# A two-helix minibinder against a DUF1844 domain

The starting design is a 64-residue minibinder that lays both its helices against a largely helical target, a DUF1844 domain-containing protein from Anatilimnocola. All the structures and outcomes here come from prediction, and none from an experiment.

Target sequence: MTDQLTPQQIPPASFTVLVSTVATQASVALGMIADPRTNKPEVNLDLAKHFVDTLVLLEQKTKGNLTPDESALLAAATSQLQMAYVTMKNKK

Starting binder: SAEALIEAFRTFVEAPISLLREEKKRGADPKEVEEQIRNYRAMFEIFVRLVRKEEEEAEEEEEQ

This is the structural model for those sequences.
Amino acid sequence: MTDQLTPQQIPPASFTVLVSTVATQASVALGMIADPRTNKPEVNLDLAKHFVDTLVLLEQKTKGNLTPDESALLAAATSQLQMAYVTMKNKK
Amino acid sequence: SAEALIEAFRTFVEAPISLLREEKKRGADPKEVEEQIRNYRAMFEIFVRLVRKEEEEAEEEEEQ
Repeated sequence: MTDQLTPQQIPPASFTVLVSTVATQASVALGMIADPRTNKPEVNLDLAKHFVDTLVLLEQKTKGNLTPDESALLAAATSQLQMAYVTMKNKK
Repeated sequence: SAEALIEAFRTFVEAPISLLREEKKRGADPKEVEEQIRNYRAMFEIFVRLVRKEEEEAEEEEEQ
């Protein structure tokens, strides 16, 4: 692995980018955003739960170690995507 | 770049807001819908603030 995490034009790693990356993956799995690999919205509830659970895990592992804005972003993303997951799960 | 990240996150936020507006037209509870829309908009503003602050911090580090 490189010291720079990846080469070229990718911005430096940040918690903000990490949270947005996981949140986007959850949204794709919920069918809210088209999957960039297939260009189709598809629902995969197991995968969506995985990414939502990842956000919850991030909240637990980072407790007391985030700036207020970082904490607020993570909490908002987790809450909104948990709600979206429950809504999608309750559809039959 | 910061602008690219902001535009990508705008798409992430606007898709669910558009879906929520359609749910409101179909009879979903307007109070619940509006609260969720406010939460997405607040999340977007936090994201923009973070990305811009991180960009400023990176520029200051390079100047040292």

On binder helix 1, L5, F9, F12 and P16 run along the target from V17 to its M32–I33 loop. Binder helix 2 follows the target helix from M83 back to D69, with M43, I46, F47 and L50 gathered around the target's L73. Every edit is to the binder, and each mutant is made from and compared with the baseline, the best design so far.

## The hydrophobic center and its polar rim

We begin with F12L/R49Y/E54K. F12 sits against the target's A23, T24, S27, I33 and L81. On helix 2, R49 forms a salt bridge with target D69, and E54 hydrogen-bonds to target S14 and T16, close to the like charge of E70. The mutant is predicted to bind far worse. It has no reliable pose, so the cause is open, but it gives up an aromatic ring and the native polar groups of the rim together.

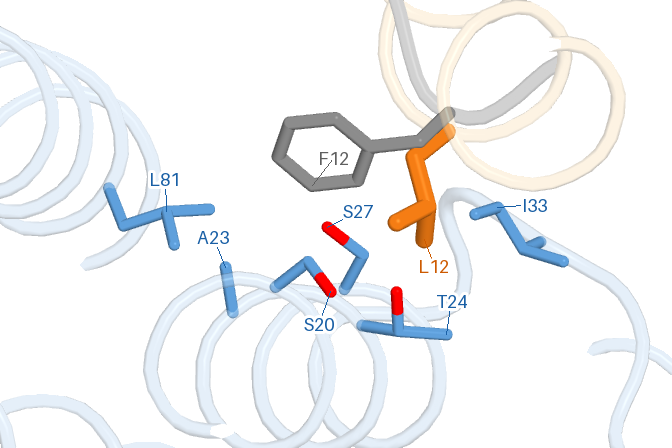
F12L overlaid on the baseline pose near target A23, T24, S27, I33 and L81, with the old side chain gray, the new one orange and target residues blue. Each close-up shows one of several predicted models, with close polar atoms joined by dashes; only those that persist from model to model count as bonds in the text.

A15R/Y40N changes an alanine that grazes the target's M32 and I33, and a tyrosine that lies against its Q80. Predicted affinity falls sharply, and the binder finds no convincing placement. Arginine may be too large and charged for that greasy loop, or asparagine too small to replace the ring.

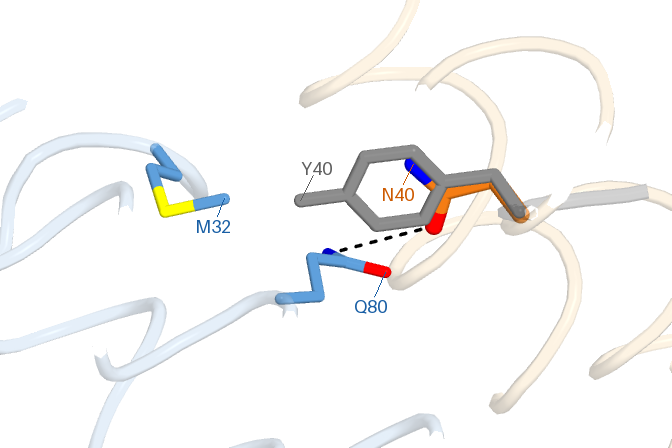
Y40N with target M32 and Q80.

In K25R/I46T/F47P, K25 has no consistent partner, I46 touches target D69, A72 and L73, and F47 rests on target T16, S20 and L73. Predicted binding is greatly reduced, with no trustworthy complex. Proline is the natural suspect, since it removes the ring and a backbone hydrogen bond from within a helix.

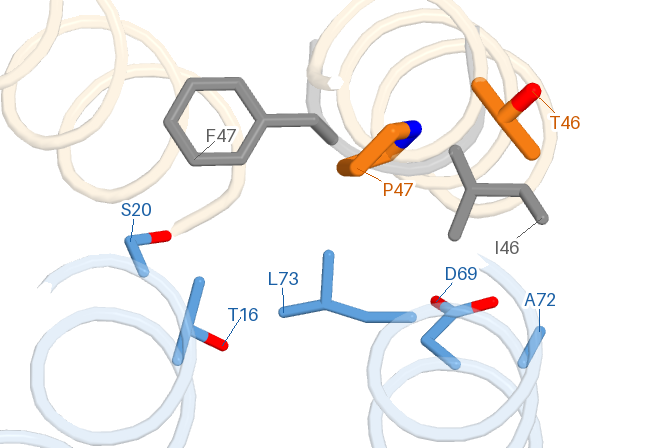
F47P and I46T with target T16, S20, D69, A72 and L73.

F9L/N39S shrinks the phenylalanine over target S20 and the asparagine that hydrogen-bonds to target Q80. This pair is predicted to be strongly deleterious. The docking becomes uncertain; leucine may cover the target helix less well than a ring, though the edits cannot be separated here.

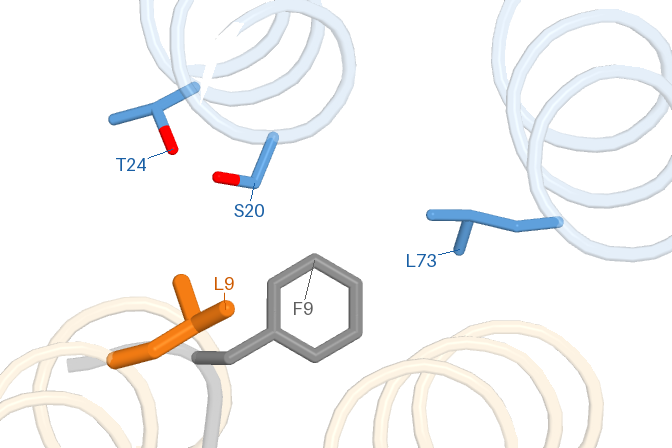
F9L with target S20, T24 and L73.

Next is T11V/E54D, pairing a threonine that makes no steady contact with the glutamate bonded to target S14 and T16. The mutant is predicted to bind worse. V11 stays clear of the target, while D54 only brushes the two hydroxyl-bearing residues. Aspartate keeps the charge but is a methylene shorter, and probably cannot reach.

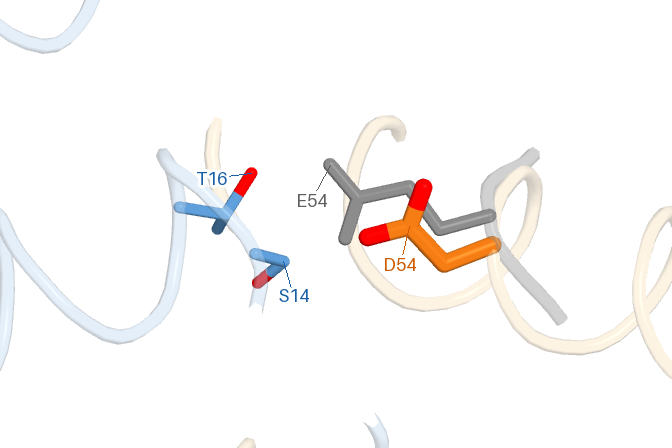
E54D with target S14 and T16.

F12K/E54A replaces both the ring lying between target A23 and L81 and that same hydrogen-bonding glutamate. It is predicted to impair binding severely, and no dependable pose emerges. Lysine would put a charge into a mostly nonpolar site, and an alanine side chain cannot hydrogen-bond.

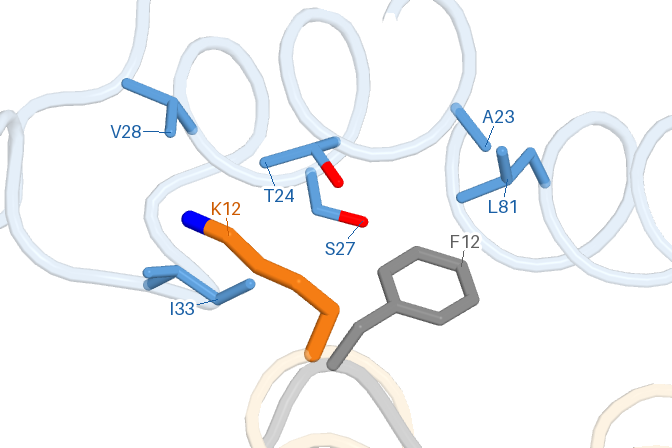
F12K overlaid on the baseline pose among target A23, T24, S27, I33 and L81.

Y40D/M43V alters the tyrosine on target Q80 and the methionine spread over target L73, A76 and A77. Predicted affinity drops steeply, leaving the binder's position unresolved. Alanines make a low surface that a partner must reach down to, and valine may be too short; the loss of the tyrosine could matter just as much.

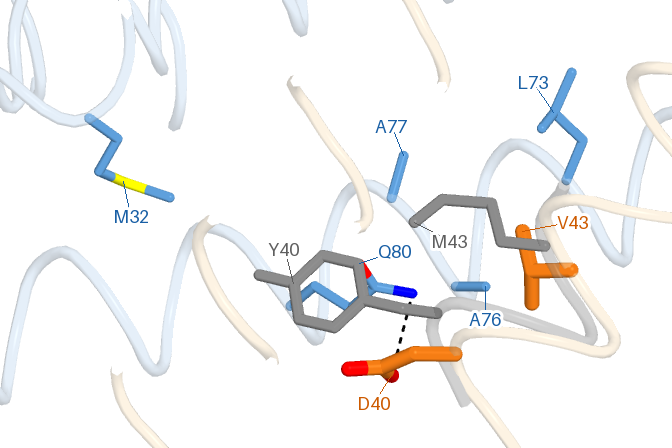
M43V and Y40D with target M32, L73, A76, A77 and Q80.

With F12Y/R49I/E54I, the ring by target A23 and L81 gains a hydroxyl, and the polar partners of target D69, S14 and T16 become hydrophobic. The prediction is for far worse binding, without a credible pose. Isoleucine can supply neither the salt bridge nor the hydrogen bonds, so this says little about tyrosine itself.

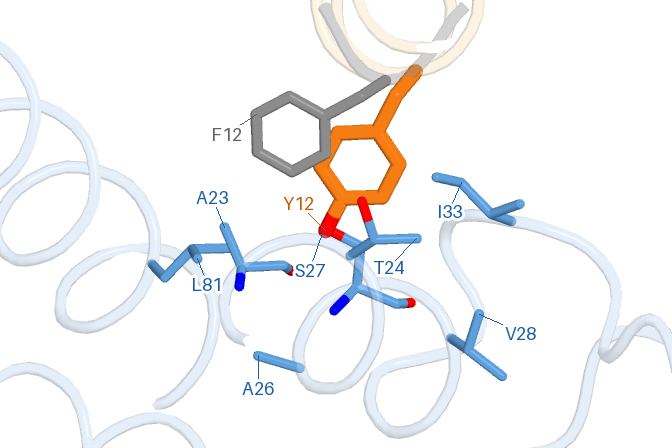
F12Y overlaid on the baseline pose beside target A23, T24, S27, V28, I33 and L81.

F9L/M43F/L50N touches the ring on target S20, the methionine over target L73, A76 and A77, and the leucine against target T16, D69, E70 and L73. The combination is predicted to be highly deleterious, and its placement is unreliable. A rigid ring at 43 and a polar amide at 50 could each disturb the packing around L73.

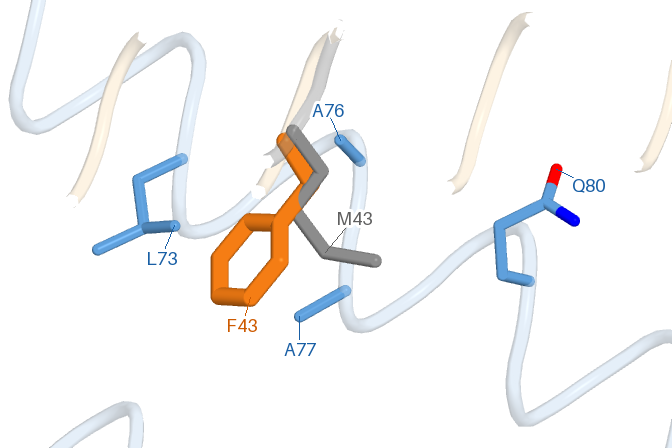
M43F overlaid on the baseline pose with target L73, A76, A77 and Q80.

## Around the target's Q80

F12Y/Y40M again adds a hydroxyl to the ring near target A23 and L81, now with methionine replacing the tyrosine on target Q80. Predicted binding is much reduced, and there is no firm pose to inspect. Even these fairly conservative edits are poorly tolerated together, suggesting that at least one of the sites is particular about shape.

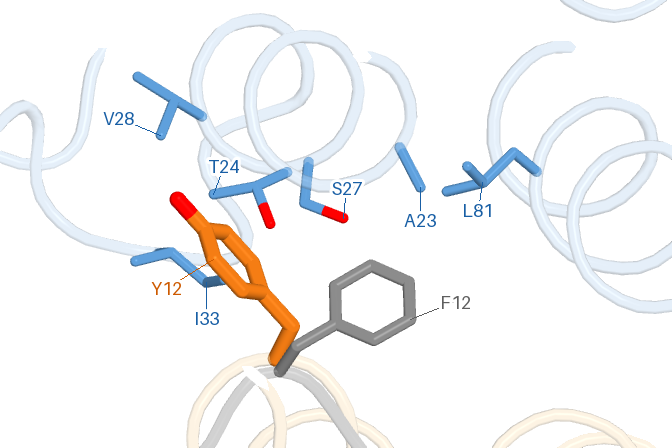
F12Y overlaid on the baseline pose with target A23, T24, S27, I33 and L81.

Q36R/N39S changes the glutamine resting on target M83 and the asparagine hydrogen-bonded to target Q80. The mutant is predicted to bind better and becomes the baseline. R36 keeps the M83 contact and also lies along Q80 and hydrogen-bonds to it. S39 both bonds to and touches Q80, although binder M43 loses target L73. Arginine's long stem and donor-rich tip seem well suited to a methionine beside an amide, and serine may leave it room. Since N39S is now accommodated, F9L looks the likelier problem in their earlier pairing.

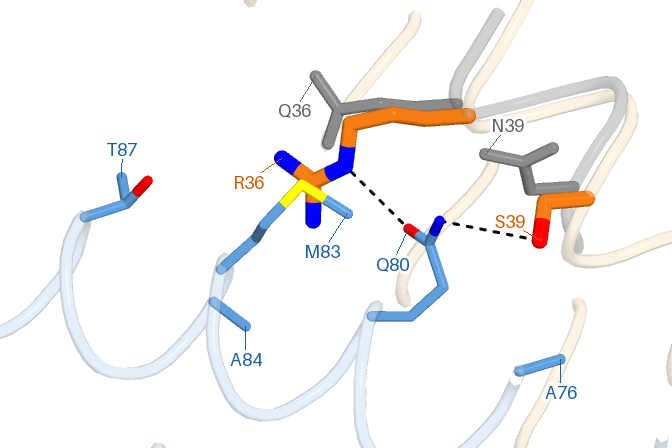
Q36R and N39S with target A76, Q80, M83, A84 and T87.

## Helix 1, the M32 loop and the edges

L19F/E54D enlarges a helix 1 leucine that touches target M32 and shortens the glutamate bonded to target S14 and T16. Predicted affinity falls. F19 still reaches only M32, and binder A15 picks up target I33, but D54 again loses its hydrogen bonds. Both aspartate mutants share that loss, which points to side-chain length at 54.

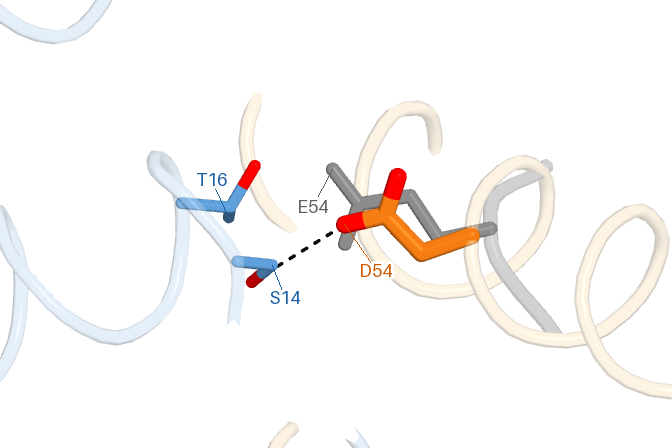
E54D beside target S14 and T16.

In P16G/L19F/E62A, the proline and leucine both contact target M32, while E62 has no steady contact. This mutant is predicted to improve binding greatly, and all three edits pass into the baseline. G16 scarcely meets M32, A62 stays off the target, and F19 now spans the target's M32, A84, T87 and M88. Binder A15 settles on target M32 and I33, and F9 gains target L73. In exchange, F12 lets go of target T24 and I33, and S39 no longer packs against Q80, though its hydrogen bond remains.

The same phenylalanine reached only M32 while proline was present. Removing the proline plausibly lets helix 1 reseat and bring the ring onto the methionine-rich patch, though no mutant tests that edit alone.

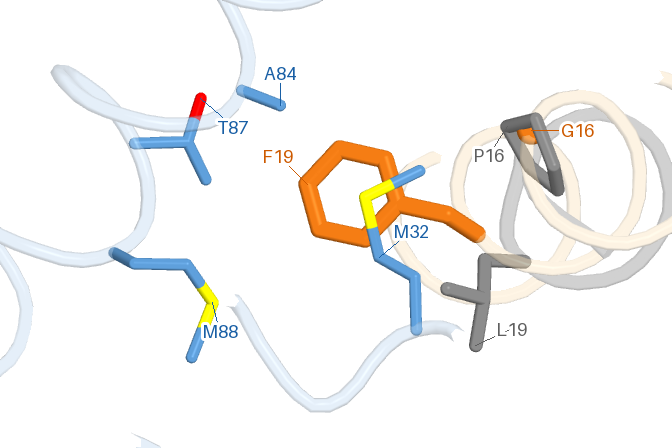
L19F and P16G with target M32, A84, T87 and M88.

F19M/E23R exchanges that ring on target M32, A84, T87 and M88, along with a glutamate that touches target T87 and forms a salt bridge with K91. It is predicted to impair binding. M19 retains only M32 and A84, and R23 hydrogen-bonds to T87 but cannot pair with the lysine. Binder T11 takes over target I33 from A15, and F12 loses target S27. Thinner coverage of the patch and the lost charge pair probably both contribute.

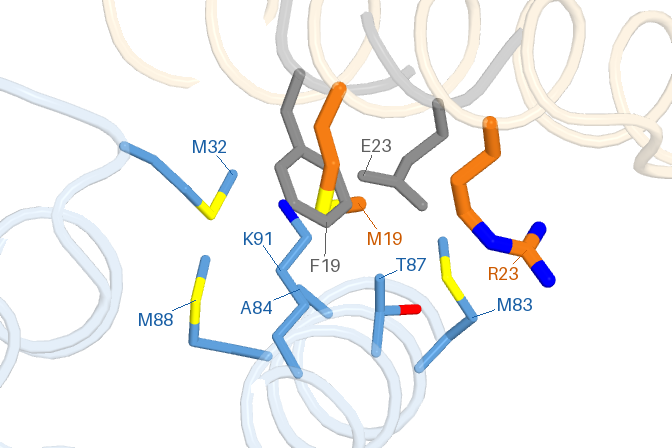
F19M and E23R with target M32, A84, T87, M88 and K91.

R26E/I46T reverses a positive charge near target K91 and makes the isoleucine on target D69 more polar. Predicted binding is essentially unchanged, so the baseline stays. E26 forms a salt bridge with K91, and T46 still touches D69. An exposed charge pair may be worth little in water, or a small gain may offset a small loss. The tolerance of threonine also shifts suspicion toward proline in the earlier F47P mutant.

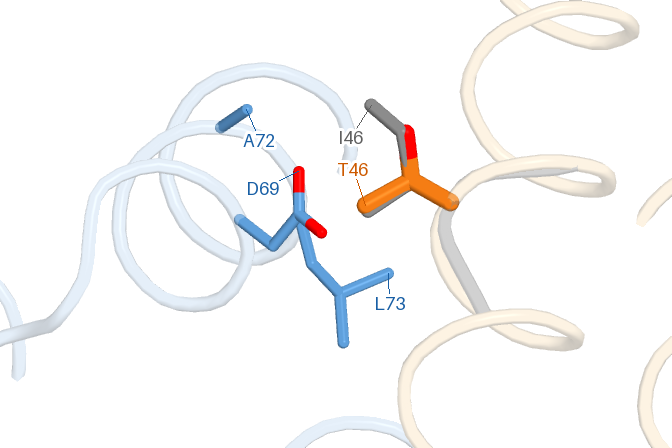
I46T with target D69, A72 and L73.

F19L/S39N restores the starting residues in place of the ring on the target's M32–M88 patch and the serine bonded to target Q80. The reversion is predicted to be deleterious. L19 reaches A84, T87 and M88 but misses M32, and N39 hardly engages Q80. Binder E23 loses its bridge to target K91, F12 loses target S27, and T11 again replaces A15 on target I33. Like methionine, leucine seems unable to span the whole patch, although the lost hydrogen bond may share the blame.

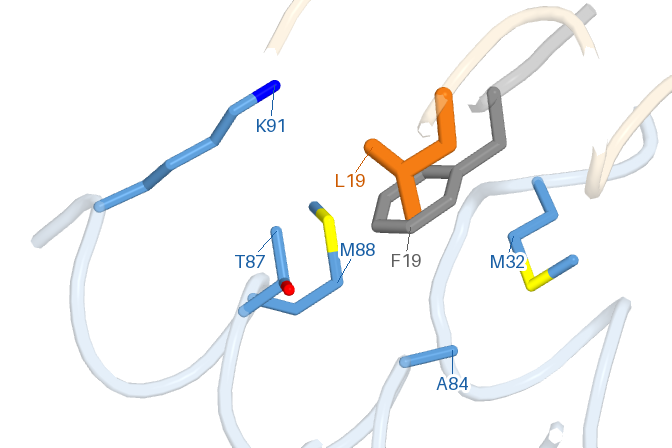
F19L with target M32, A84, T87, M88 and K91.

## The aromatic residues of both helices

F12R/I46V/E54N edits the ring now on target A23, S27 and L81, the isoleucine on target D69, and the glutamate bonded to target S14 and T16. Predicted affinity falls a long way, and no pose can be trusted. Arginine, like lysine, seems a poor match for the site at 12, though the shortened side chain at 54 may add to the cost.

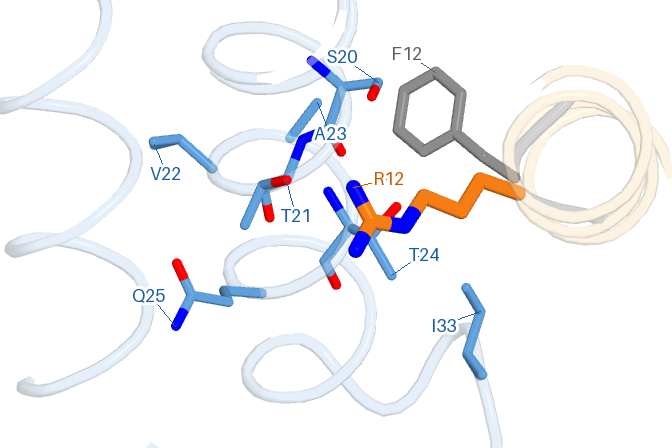
F12R overlaid on the baseline pose near target S20, A23, T24 and I33.

Y40K/R49Q replaces the tyrosine against target Q80 and the arginine paired with target D69. The mutant is predicted to bind much worse. K40 touches and hydrogen-bonds to Q80, but binder R36 loses its hold on that residue, F9 leaves target L73, and Q49 barely reaches D69. New contacts, from binder S39 and M43 to Q80 and from L5 to target P11, do not compensate. The missing salt bridge and the rearrangement around Q80 are both plausible causes.

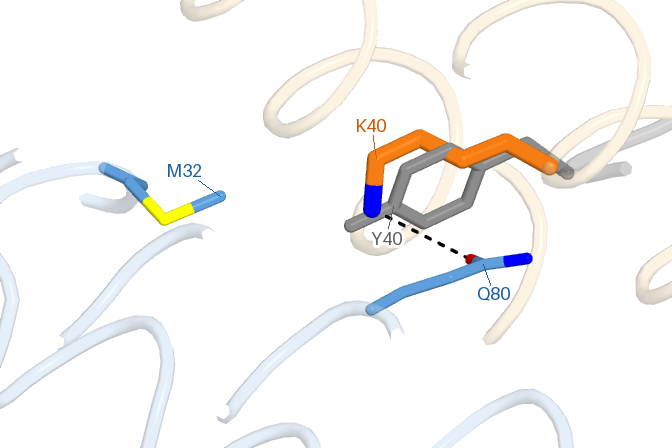
Y40K with target M32 and Q80.

F9M/Y40S/F47I removes the rings from F9 on target S20 and L73, Y40 on target Q80, and F47 on target T16, S20 and L73. Predicted binding is greatly reduced. M9 keeps only S20 and I47 only L73. S40 hydrogen-bonds to Q80, but binder S39 loses its own bond and R36 its packing there. Binder F12 also leaves target S27, while T11 gains target I33, and F19 and L20 gain target M83. The rings at 9 and 47 probably matter because they bridge two target helices, which these replacements fail to do.

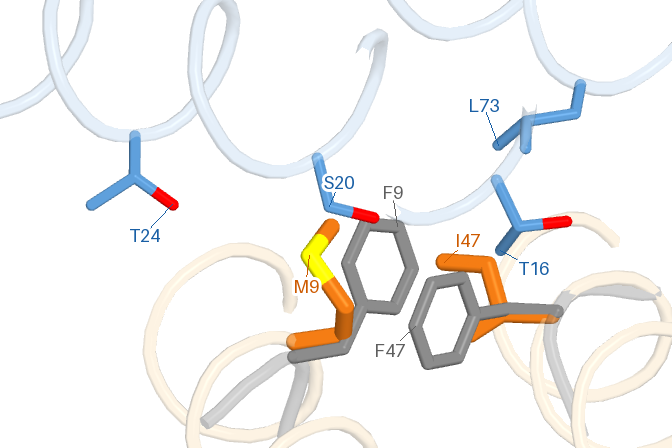
F47I and F9M with target T16, S20, T24 and L73.

## What this target wants from a binder

The best design is the P16G/L19F/E62A mutant, which also carries Q36R/N39S. It has a confidently modelled interface and is predicted to bind far better than the start.

Final binder: SAEALIEAFRTFVEAGISFLREEKKRGADPKEVEERIRSYRAMFEIFVRLVRKEEEEAEEEAEQ

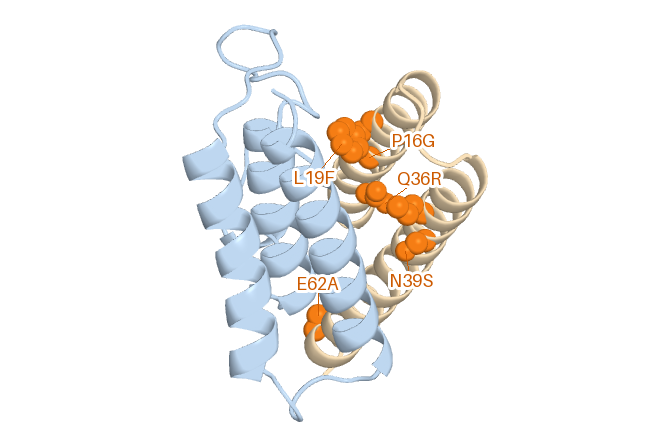
The whole final complex, with the target pale blue, the binder pale orange and side chains that differ from the start as orange spheres.

The predictions favor a broad aromatic center, with the caution that every mutant combines edits. Binder F9 and F47 bridge target S20 and L73, F12 fits against target A23, S27 and L81, and flexible M43 and nonpolar L50 complete the packing around L73. F19 covers the target's M32, A84, T87 and M88, apparently best with glycine in place of proline at 16, and a small A15 sits by the target loop.

Around target Q80, they favor arginine at 36, serine at 39 and tyrosine at 40. At the rim, they favor long polar side chains: binder R49 for target D69, E54 for target S14 and T16, and E23 for target K91. Positions 26 and 46 look more forgiving.

The changes to avoid, by these predictions, are replacing F12 or Y40, trading the other rings for aliphatic side chains, putting proline at 47, and shortening E54. A new hydrogen bond or salt bridge is not enough in itself to raise predicted affinity; the favored designs add contacts while keeping the aromatic center in place.